# Substitutions in a minibinder against an Adineta steineri prolyl 4-hydroxylase domain protein

The target was the prolyl 4-hydroxylase alpha subunit Fe(2+) 2OG dioxygenase domain-containing protein from Adineta steineri.

Target sequence: MDAKRIEPLHIVKYTSNQQMKPHFDWFTQPNLLKNGGQRVSTFITYLQANCSMGETEFLPIQFNKSLHEHFCDILICDENSDNSDIRFRPLPGNSIFWSNINELKQVEHLTYHSGRPPGENGYKIELNTWTRESSYSVLREK

Starting binder sequence: GIHVIDPNEPPFRVLFQALARKLLRMVAEEDQALREAQGGPPKRVVRVEISARDEIDFLRREARKL

Folding the sequences together gives this model.
């Protein structure tokens, strides 16, 4: 991995009702692309969590028991899951990785996602690592 | 697709724990500084940013100790 293409590591603590609403990591605004180009990939690494919720939810990916039941140690698998999208448990030590770009060099629609609130008295600390398509200059960002 | 990575292999686990410990300390310090400045819980999400290159160099140094 070329470190010159990695944005500054971004660590965020969410508490209680704080959330990240559904979004793409892919940029649509041209000025955000000038330094380093598009966000090609995303890593979310969970550093710490004490929460009843706080899942990373991928809205376009429907939960399917026959496909996903073997992954219930990392996915939410309750009686309502068959009618919902997939939701990753914020397990400290685990990482989720995805490409924001499909084979046609366009936004990967399946990566529309949210960070759900941790819940009452809960918190989650995660590391976001974004890789750009070309070298990123920290001095030009801002 | 979406891939899940679990760094529980012994060499990766040690390096991950060292990095995690450093990053968690930085977040705790920022949280505390905001609480002192604001006189209460931070009003916004606590955020810390650090150079990816510096952290990769940190991990390389830790790996040489193994």
């Amino acid at each position: 991995m070329d470190a010159k293409r990695i944005e500054p590591l971004h660590i965020v603590k969410y508490t209680s009702n704080q959330q990240m609403k559904p979004h793409f990591d892919w940029f649509t605004q041209p000025n955000l692309l000038k330094n380093g180009g598009q966000r090609v990939s995303t890593f979310i690494t969970y550093l710490q969590a004490n929460c009843s919720m706080g899942e990373t939810e991928f809205l376009p990916i429907q939960f399917n028991k026959s496909l996903h039941e073997h992954f219930c140690d990392i996915l939410i698998c309750d009686e309502n899951s068959d009618n919902s999208d997939i939701r990753f448990r914020p397990l400290p030590g685990n990482s989720i990785f995805w490409s924001n770009i499909n084979e046609l060099k366009q936004v990967e629609h399946l990566t529309y996602h949210s960070g759900r609130p941790p819940g009452e008295n809960g918190y989650k600390i995660e590391l976001n690592t974004w890789t750009r398509e070309s070298s990123y200059s920290v001095l030009r960002e801002k | 697709g979406i891939h899940v990575i679990d760094p529980n292999e012994p060499p990766f686990r040690v390096l991950f724990q060292a990095l995690a410990r450093k990053l968690l300390r930085m977040v705790a310090e920022e949280d505390q500084a905001l609480r002192e400045a604001q006189g209460g819980p931070p009003k916004r999400v606590v955020r810390v940013e650090i150079s990816a290159r510096d952290e990769i160099d940190f991990l390389r140094r830790e790996a040489r100790k193994l």

All structures and changes in binding described here were predicted computationally, and none was measured experimentally.

## V45→P

The V45→P substitution, in the loop leading into the binder's second strand, was predicted to strengthen binding greatly. Valine had contacted target V12, Y14 and Q18. Proline kept Y14 and Q18, and the backbones of binder K43 and R44 gained hydrogen bonds to target Q18. Because its ring restricts the backbone, proline may have held the loop in a shape suited to those bonds. This mutant replaced the starting design as the baseline.

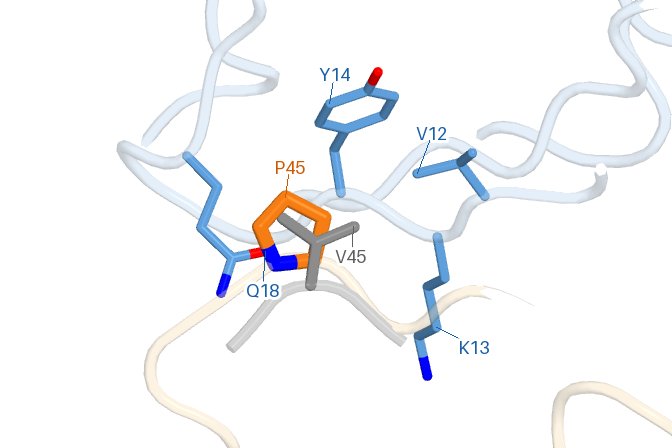
V45→P with target V12, K13, Y14 and Q18, showing the old side chain in gray, the new one in orange and target residues in blue. In every panel, a dashed line is a polar contact in that particular model; a bond that most other predictions lack is treated as absent in the text.

## D31→N

With D31→N in the binder's first helix, the modelled interface deteriorated. Aspartate had formed a salt bridge with target K13, whereas asparagine only grazed that lysine. The two side chains are similar in size, so the loss of negative charge was the likely cause. D31 was retained.

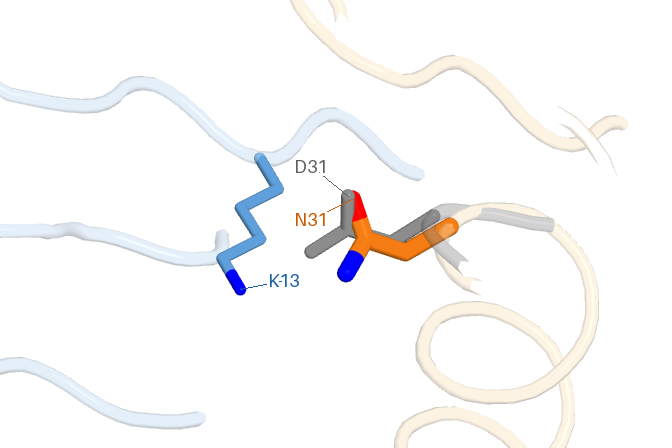
D31→N beside target K13.

## E55→V

The E55→V mutant, altered in the second helix, outperformed the baseline in silico by a wide margin. Glutamate had rested against target L9, which valine scarcely reached. Elsewhere, binder V48 gained packing against target I11, while binder I50 lost its packing against target L9. These contacts did not readily explain so large a gain, although removing a charge from beside a hydrophobic leucine may have helped. V55 joined P45 in the baseline.

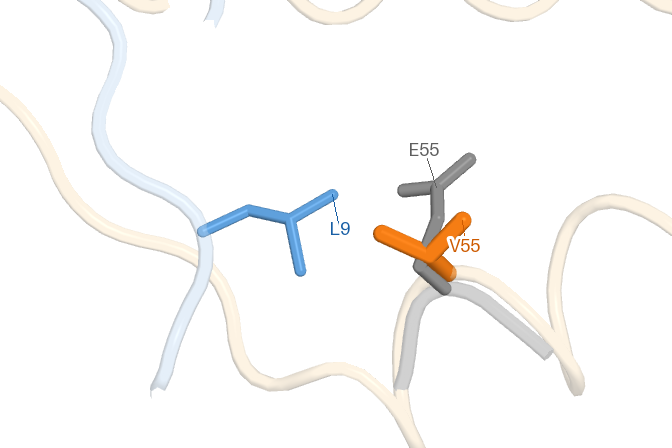
E55→V beside target L9.

## G1→M

At the binder's N terminus, G1→M was expected to leave affinity essentially unchanged. Glycine had lain at the fringe of target F97, W98 and S99, and methionine found no consistent partner. Binder I2 lost contact with target F58 and F88, and binder H3 lost its backbone hydrogen bond to target F97, losses that the outcome did not reflect. The substitution was not carried forward.

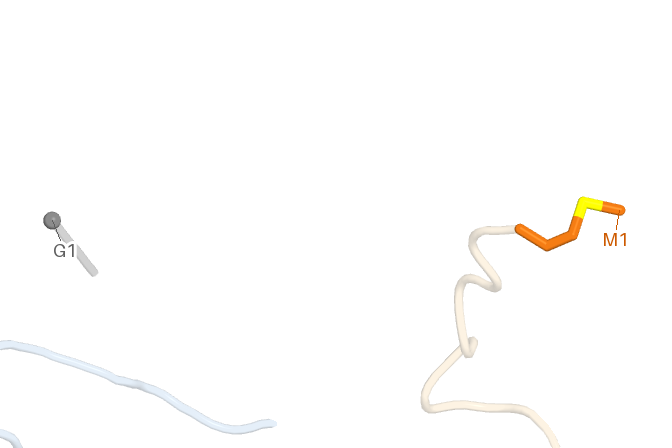
G1→M, with the old binder superimposed on the new pose and no target residue near enough to be drawn.

## P7→L

The P7→L substitution, in the loop after the first strand, was predicted to improve binding. Proline had leaned against target G93, but it has no amide hydrogen to donate. Leucine formed a backbone hydrogen bond with G93 and packed against target S95, while binder N8 gained a hydrogen bond to the backbone of target P92. Binder I2 and V4 also picked up target W98 and N94, respectively. Both the longer run of backbone pairing and the new side chain may have contributed. L7 entered the baseline.

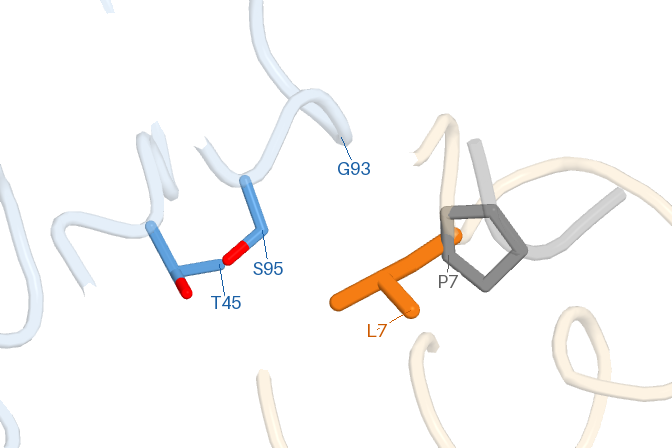
P7→L with target T45, G93 and S95.

## H3→F

In the first strand, H3→F made no appreciable difference to predicted binding. Like histidine, phenylalanine lay against target F97 and shared a backbone hydrogen bond with it. Either flat ring apparently served, suggesting that the polar atoms of histidine mattered little here. The baseline kept H3.

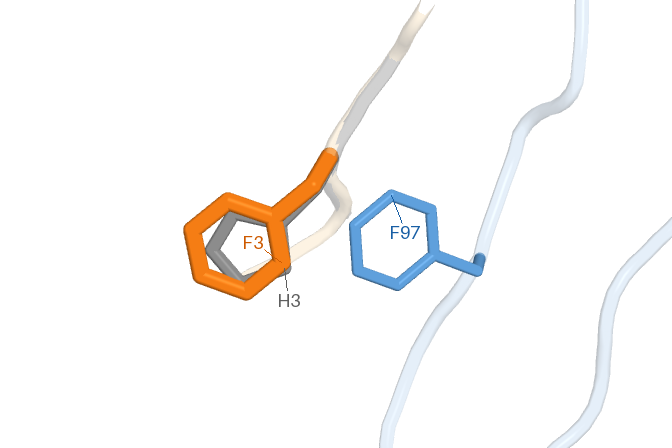
H3→F beside target F97.

## I5→V

The I5→V mutant, also altered in the first strand, performed on a par with the baseline in silico. The shorter side chain gave up contact with target F97, but the backbone hydrogen bond to target S95 persisted. Both residues are β-branched and well suited to strands, so pairing may have mattered more than the reach of the extra carbon. I5 stayed in place.

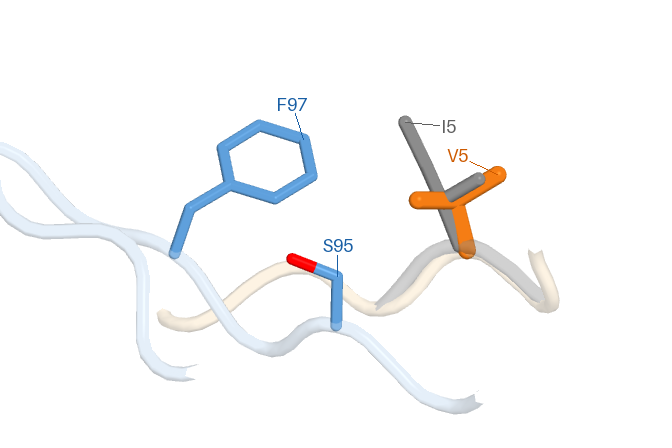
I5→V with target S95 and F97.

## V48→M

After V48→M in the second strand, the modelled interface was about as good as before. Methionine preserved the backbone hydrogen bond with target I11 but lost valine's packing against it, while binder E49 gained a contact with target P8. These changes may have offset each other, or both may have been minor. The baseline was unchanged.

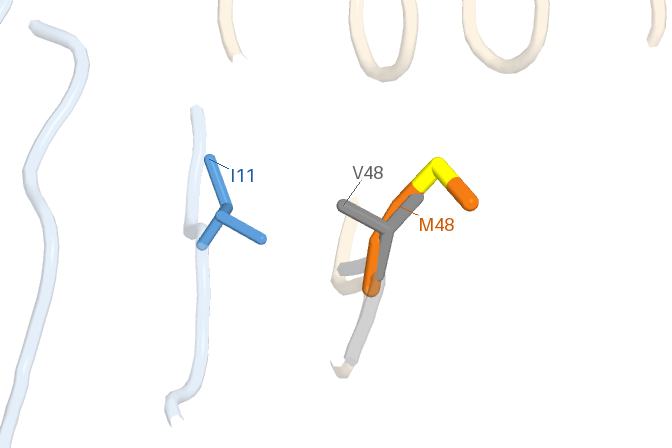
V48→M beside target I11.

## L7→Q

The loop substitution L7→Q was expected to reduce affinity. Glutamine kept the backbone hydrogen bond to target G93 and rested against that residue, but replaced leucine's packing against target S95 with a hydrogen bond. Binder I2 also lost target W98, and binder V4 lost target N94 and I96. A polar side chain must shed water to enter an interface, and the added hydrogen bond may not have made up for that cost and the lost packing. L7 was retained.

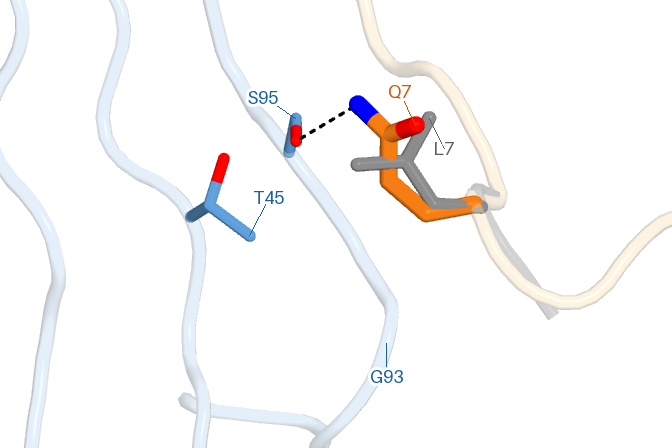
L7→Q with target T45, G93 and S95.

## I2→T

Just ahead of the first strand, I2→T was predicted to weaken binding. Isoleucine had nestled among target F58, F88 and W98, whereas threonine reached only F88. The smaller, hydroxyl-bearing side chain probably covered this aromatic patch less effectively. The substitution was set aside.

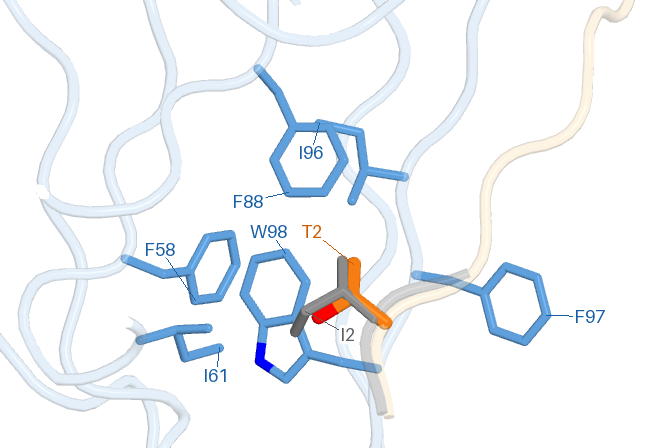
I2→T with target F58, I61, F88, I96, F97 and W98.

## D6→L

The D6→L substitution, at the end of the first strand, left predicted affinity much the same. Neither side chain made more than glancing contact with target G93 and N94. Among several shifts elsewhere, binder I2 lost target W98 and binder V4 lost target N94 and I96. The same losses had accompanied L7→Q, which suggested that they alone did not account for that mutant's decline. D6 remained in the baseline.

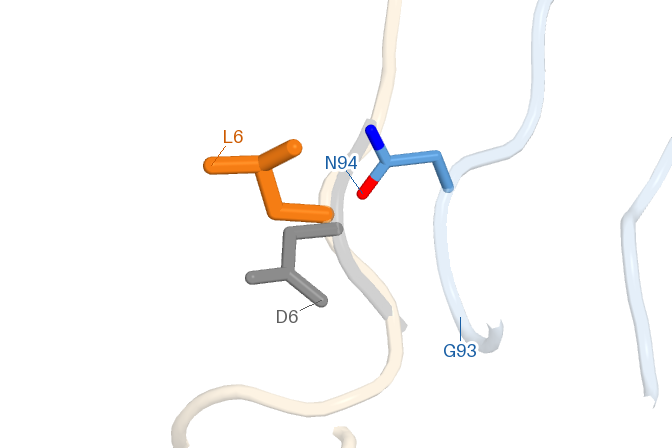
D6→L with target G93 and N94.

## V4→N

The first-strand mutant V4→N roughly matched the baseline in silico. Valine had contacted target I74, F88, N94 and I96. Asparagine kept I74 and I96, lost F88 and formed a hydrogen bond to N94. That bond may have compensated for reduced hydrophobic contact at a site offering both polar and nonpolar partners. V4 was kept.

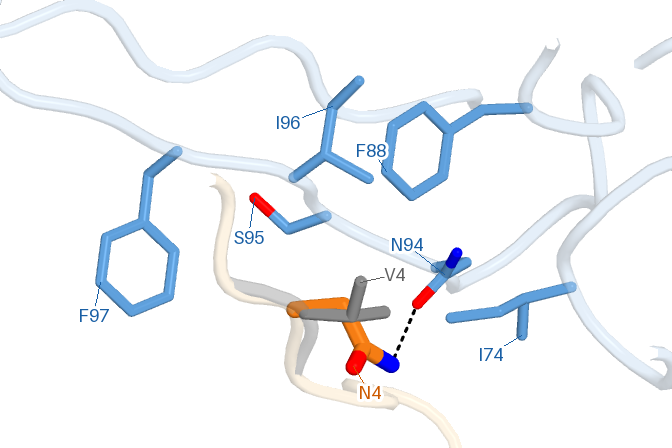
V4→N with target I74, F88, N94, S95, I96 and F97.

## A20→G

Within the first helix, A20→G had little effect on predicted binding. Alanine had only brushed target L47, and glycine made no persistent contact with the target. The methyl group therefore seemed to contribute little to the interface, although glycine generally makes helices less stable. The baseline kept A20.

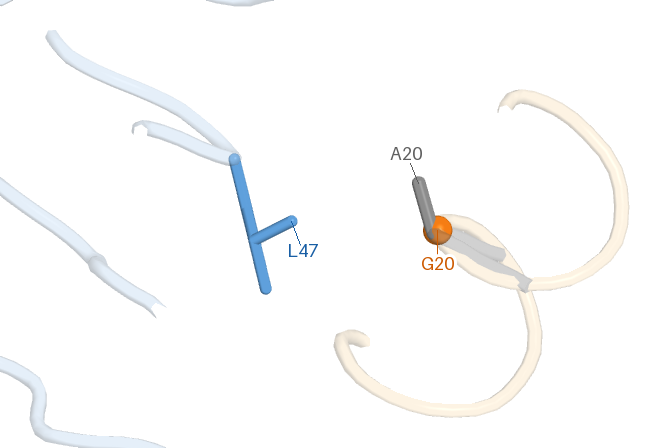
A20→G beside target L47.

## I50→L

With I50→L in the second strand, the modelled interface neither improved nor deteriorated appreciably. Both isomers made the backbone hydrogen bond with target L9. Binder R47 gained packing and a hydrogen bond with target H10, and binder V55 gained contact with target L9, yet these additions brought no evident advantage. The substitution was not adopted.

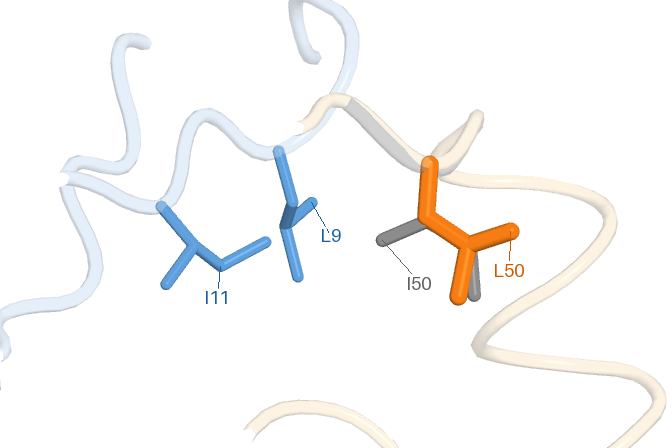
I50→L with target L9 and I11.

## L7→A

The loop mutant L7→A underperformed the baseline in silico. Alanine retained the backbone hydrogen bond with target G93 and sat against that residue, but lost leucine's packing against target S95. Binder I2 and V4 shed the same contacts as with glutamine. Since both alanine and glutamine preserved the backbone bond, leucine's advantage over them probably came from its large nonpolar side chain. L7 again stayed.

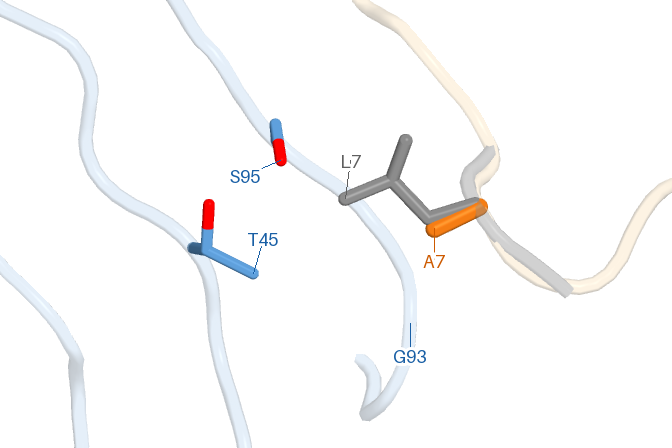
L7→A with target T45, G93 and S95.

## V46→Q

At the start of the second strand, V46→Q was predicted to impair binding. The backbone hydrogen bond with target K13 survived and no contact was lost, so the contacts did not explain the result. One possibility was that β-branched valine better supported the extended backbone needed for pairing. V46 was retained.

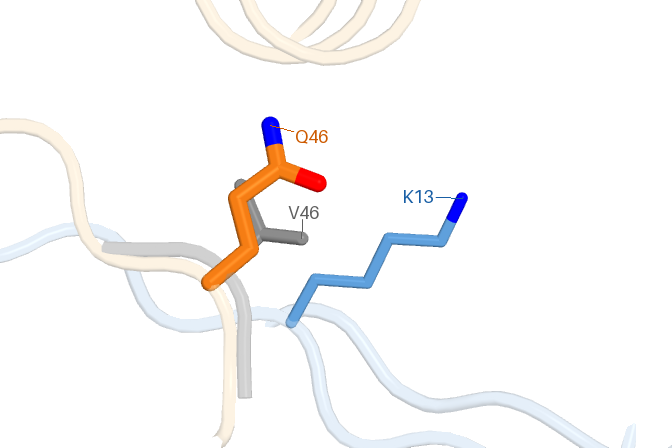
V46→Q beside target K13.

## I50→V

The second-strand substitution I50→V was expected to have a negligible effect on affinity. Valine maintained the backbone hydrogen bond with target L9, although binder V48 lost its packing against target I11. Together with the leucine mutant, this suggested that the exact shape of the aliphatic side chain mattered little at position 50. The baseline kept I50.

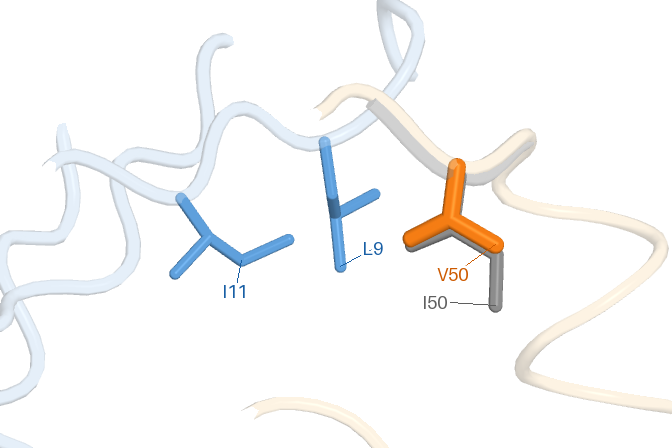
I50→V with target L9 and I11.

## E49→K

The E49→K mutant, a charge reversal in the second strand, was comparable to the baseline in silico. Glutamate had both contacted target H10 and formed a hydrogen bond to it, whereas lysine kept only the packing. Neither that bond nor the negative charge appeared essential. The substitution was not carried forward.

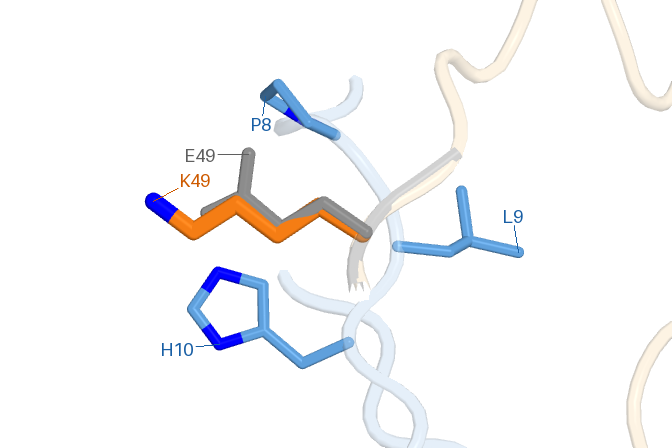
E49→K with target P8, L9 and H10.

## P7→L, V45→P and E55→V together

The best design overall combined P7→L, V45→P and E55→V. It far outperformed the starting design in silico, and its interface was predicted with confidence.

Final binder sequence: GIHVIDLNEPPFRVLFQALARKLLRMVAEEDQALREAQGGPPKRPVRVEISARDVIDFLRREARKL

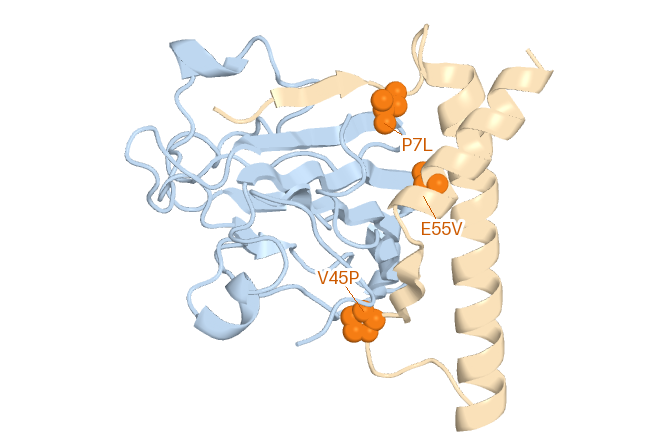
The final complex, with the target in pale blue, the binder in pale orange and the side chains that differ from the start as orange spheres.

The predictions favored a binder that paired its backbone with two stretches of the target. Binder residues 3, 5 and 7 bonded to target F97, S95 and G93, and binder residues 46, 48 and 50 bonded to target K13, I11 and L9. In the first helix, binder F16, L23, L24 and V27 covered a largely hydrophobic surface that included target I11, L47, I125 and L127, although these binder positions were never varied.

Among side chains, the predictions favored hydrophobic isoleucine at binder position 2 against the target's aromatic patch, leucine at 7 against target S95, and a negative charge at 31 opposite target K13. They also preferred proline at 45 beside target Y14 and Q18, valine over glutamine at 46, and valine over glutamate at 55. Binder positions 1, 3, 4, 5, 6, 20, 48, 49 and 50 tolerated the substitutions tested without benefiting from them. On this computed evidence, the changes to avoid were a small polar residue at 2, proline or a small or polar residue at 7, loss of the charge at 31, glutamine at 46, and a return to valine at 45 or glutamate at 55.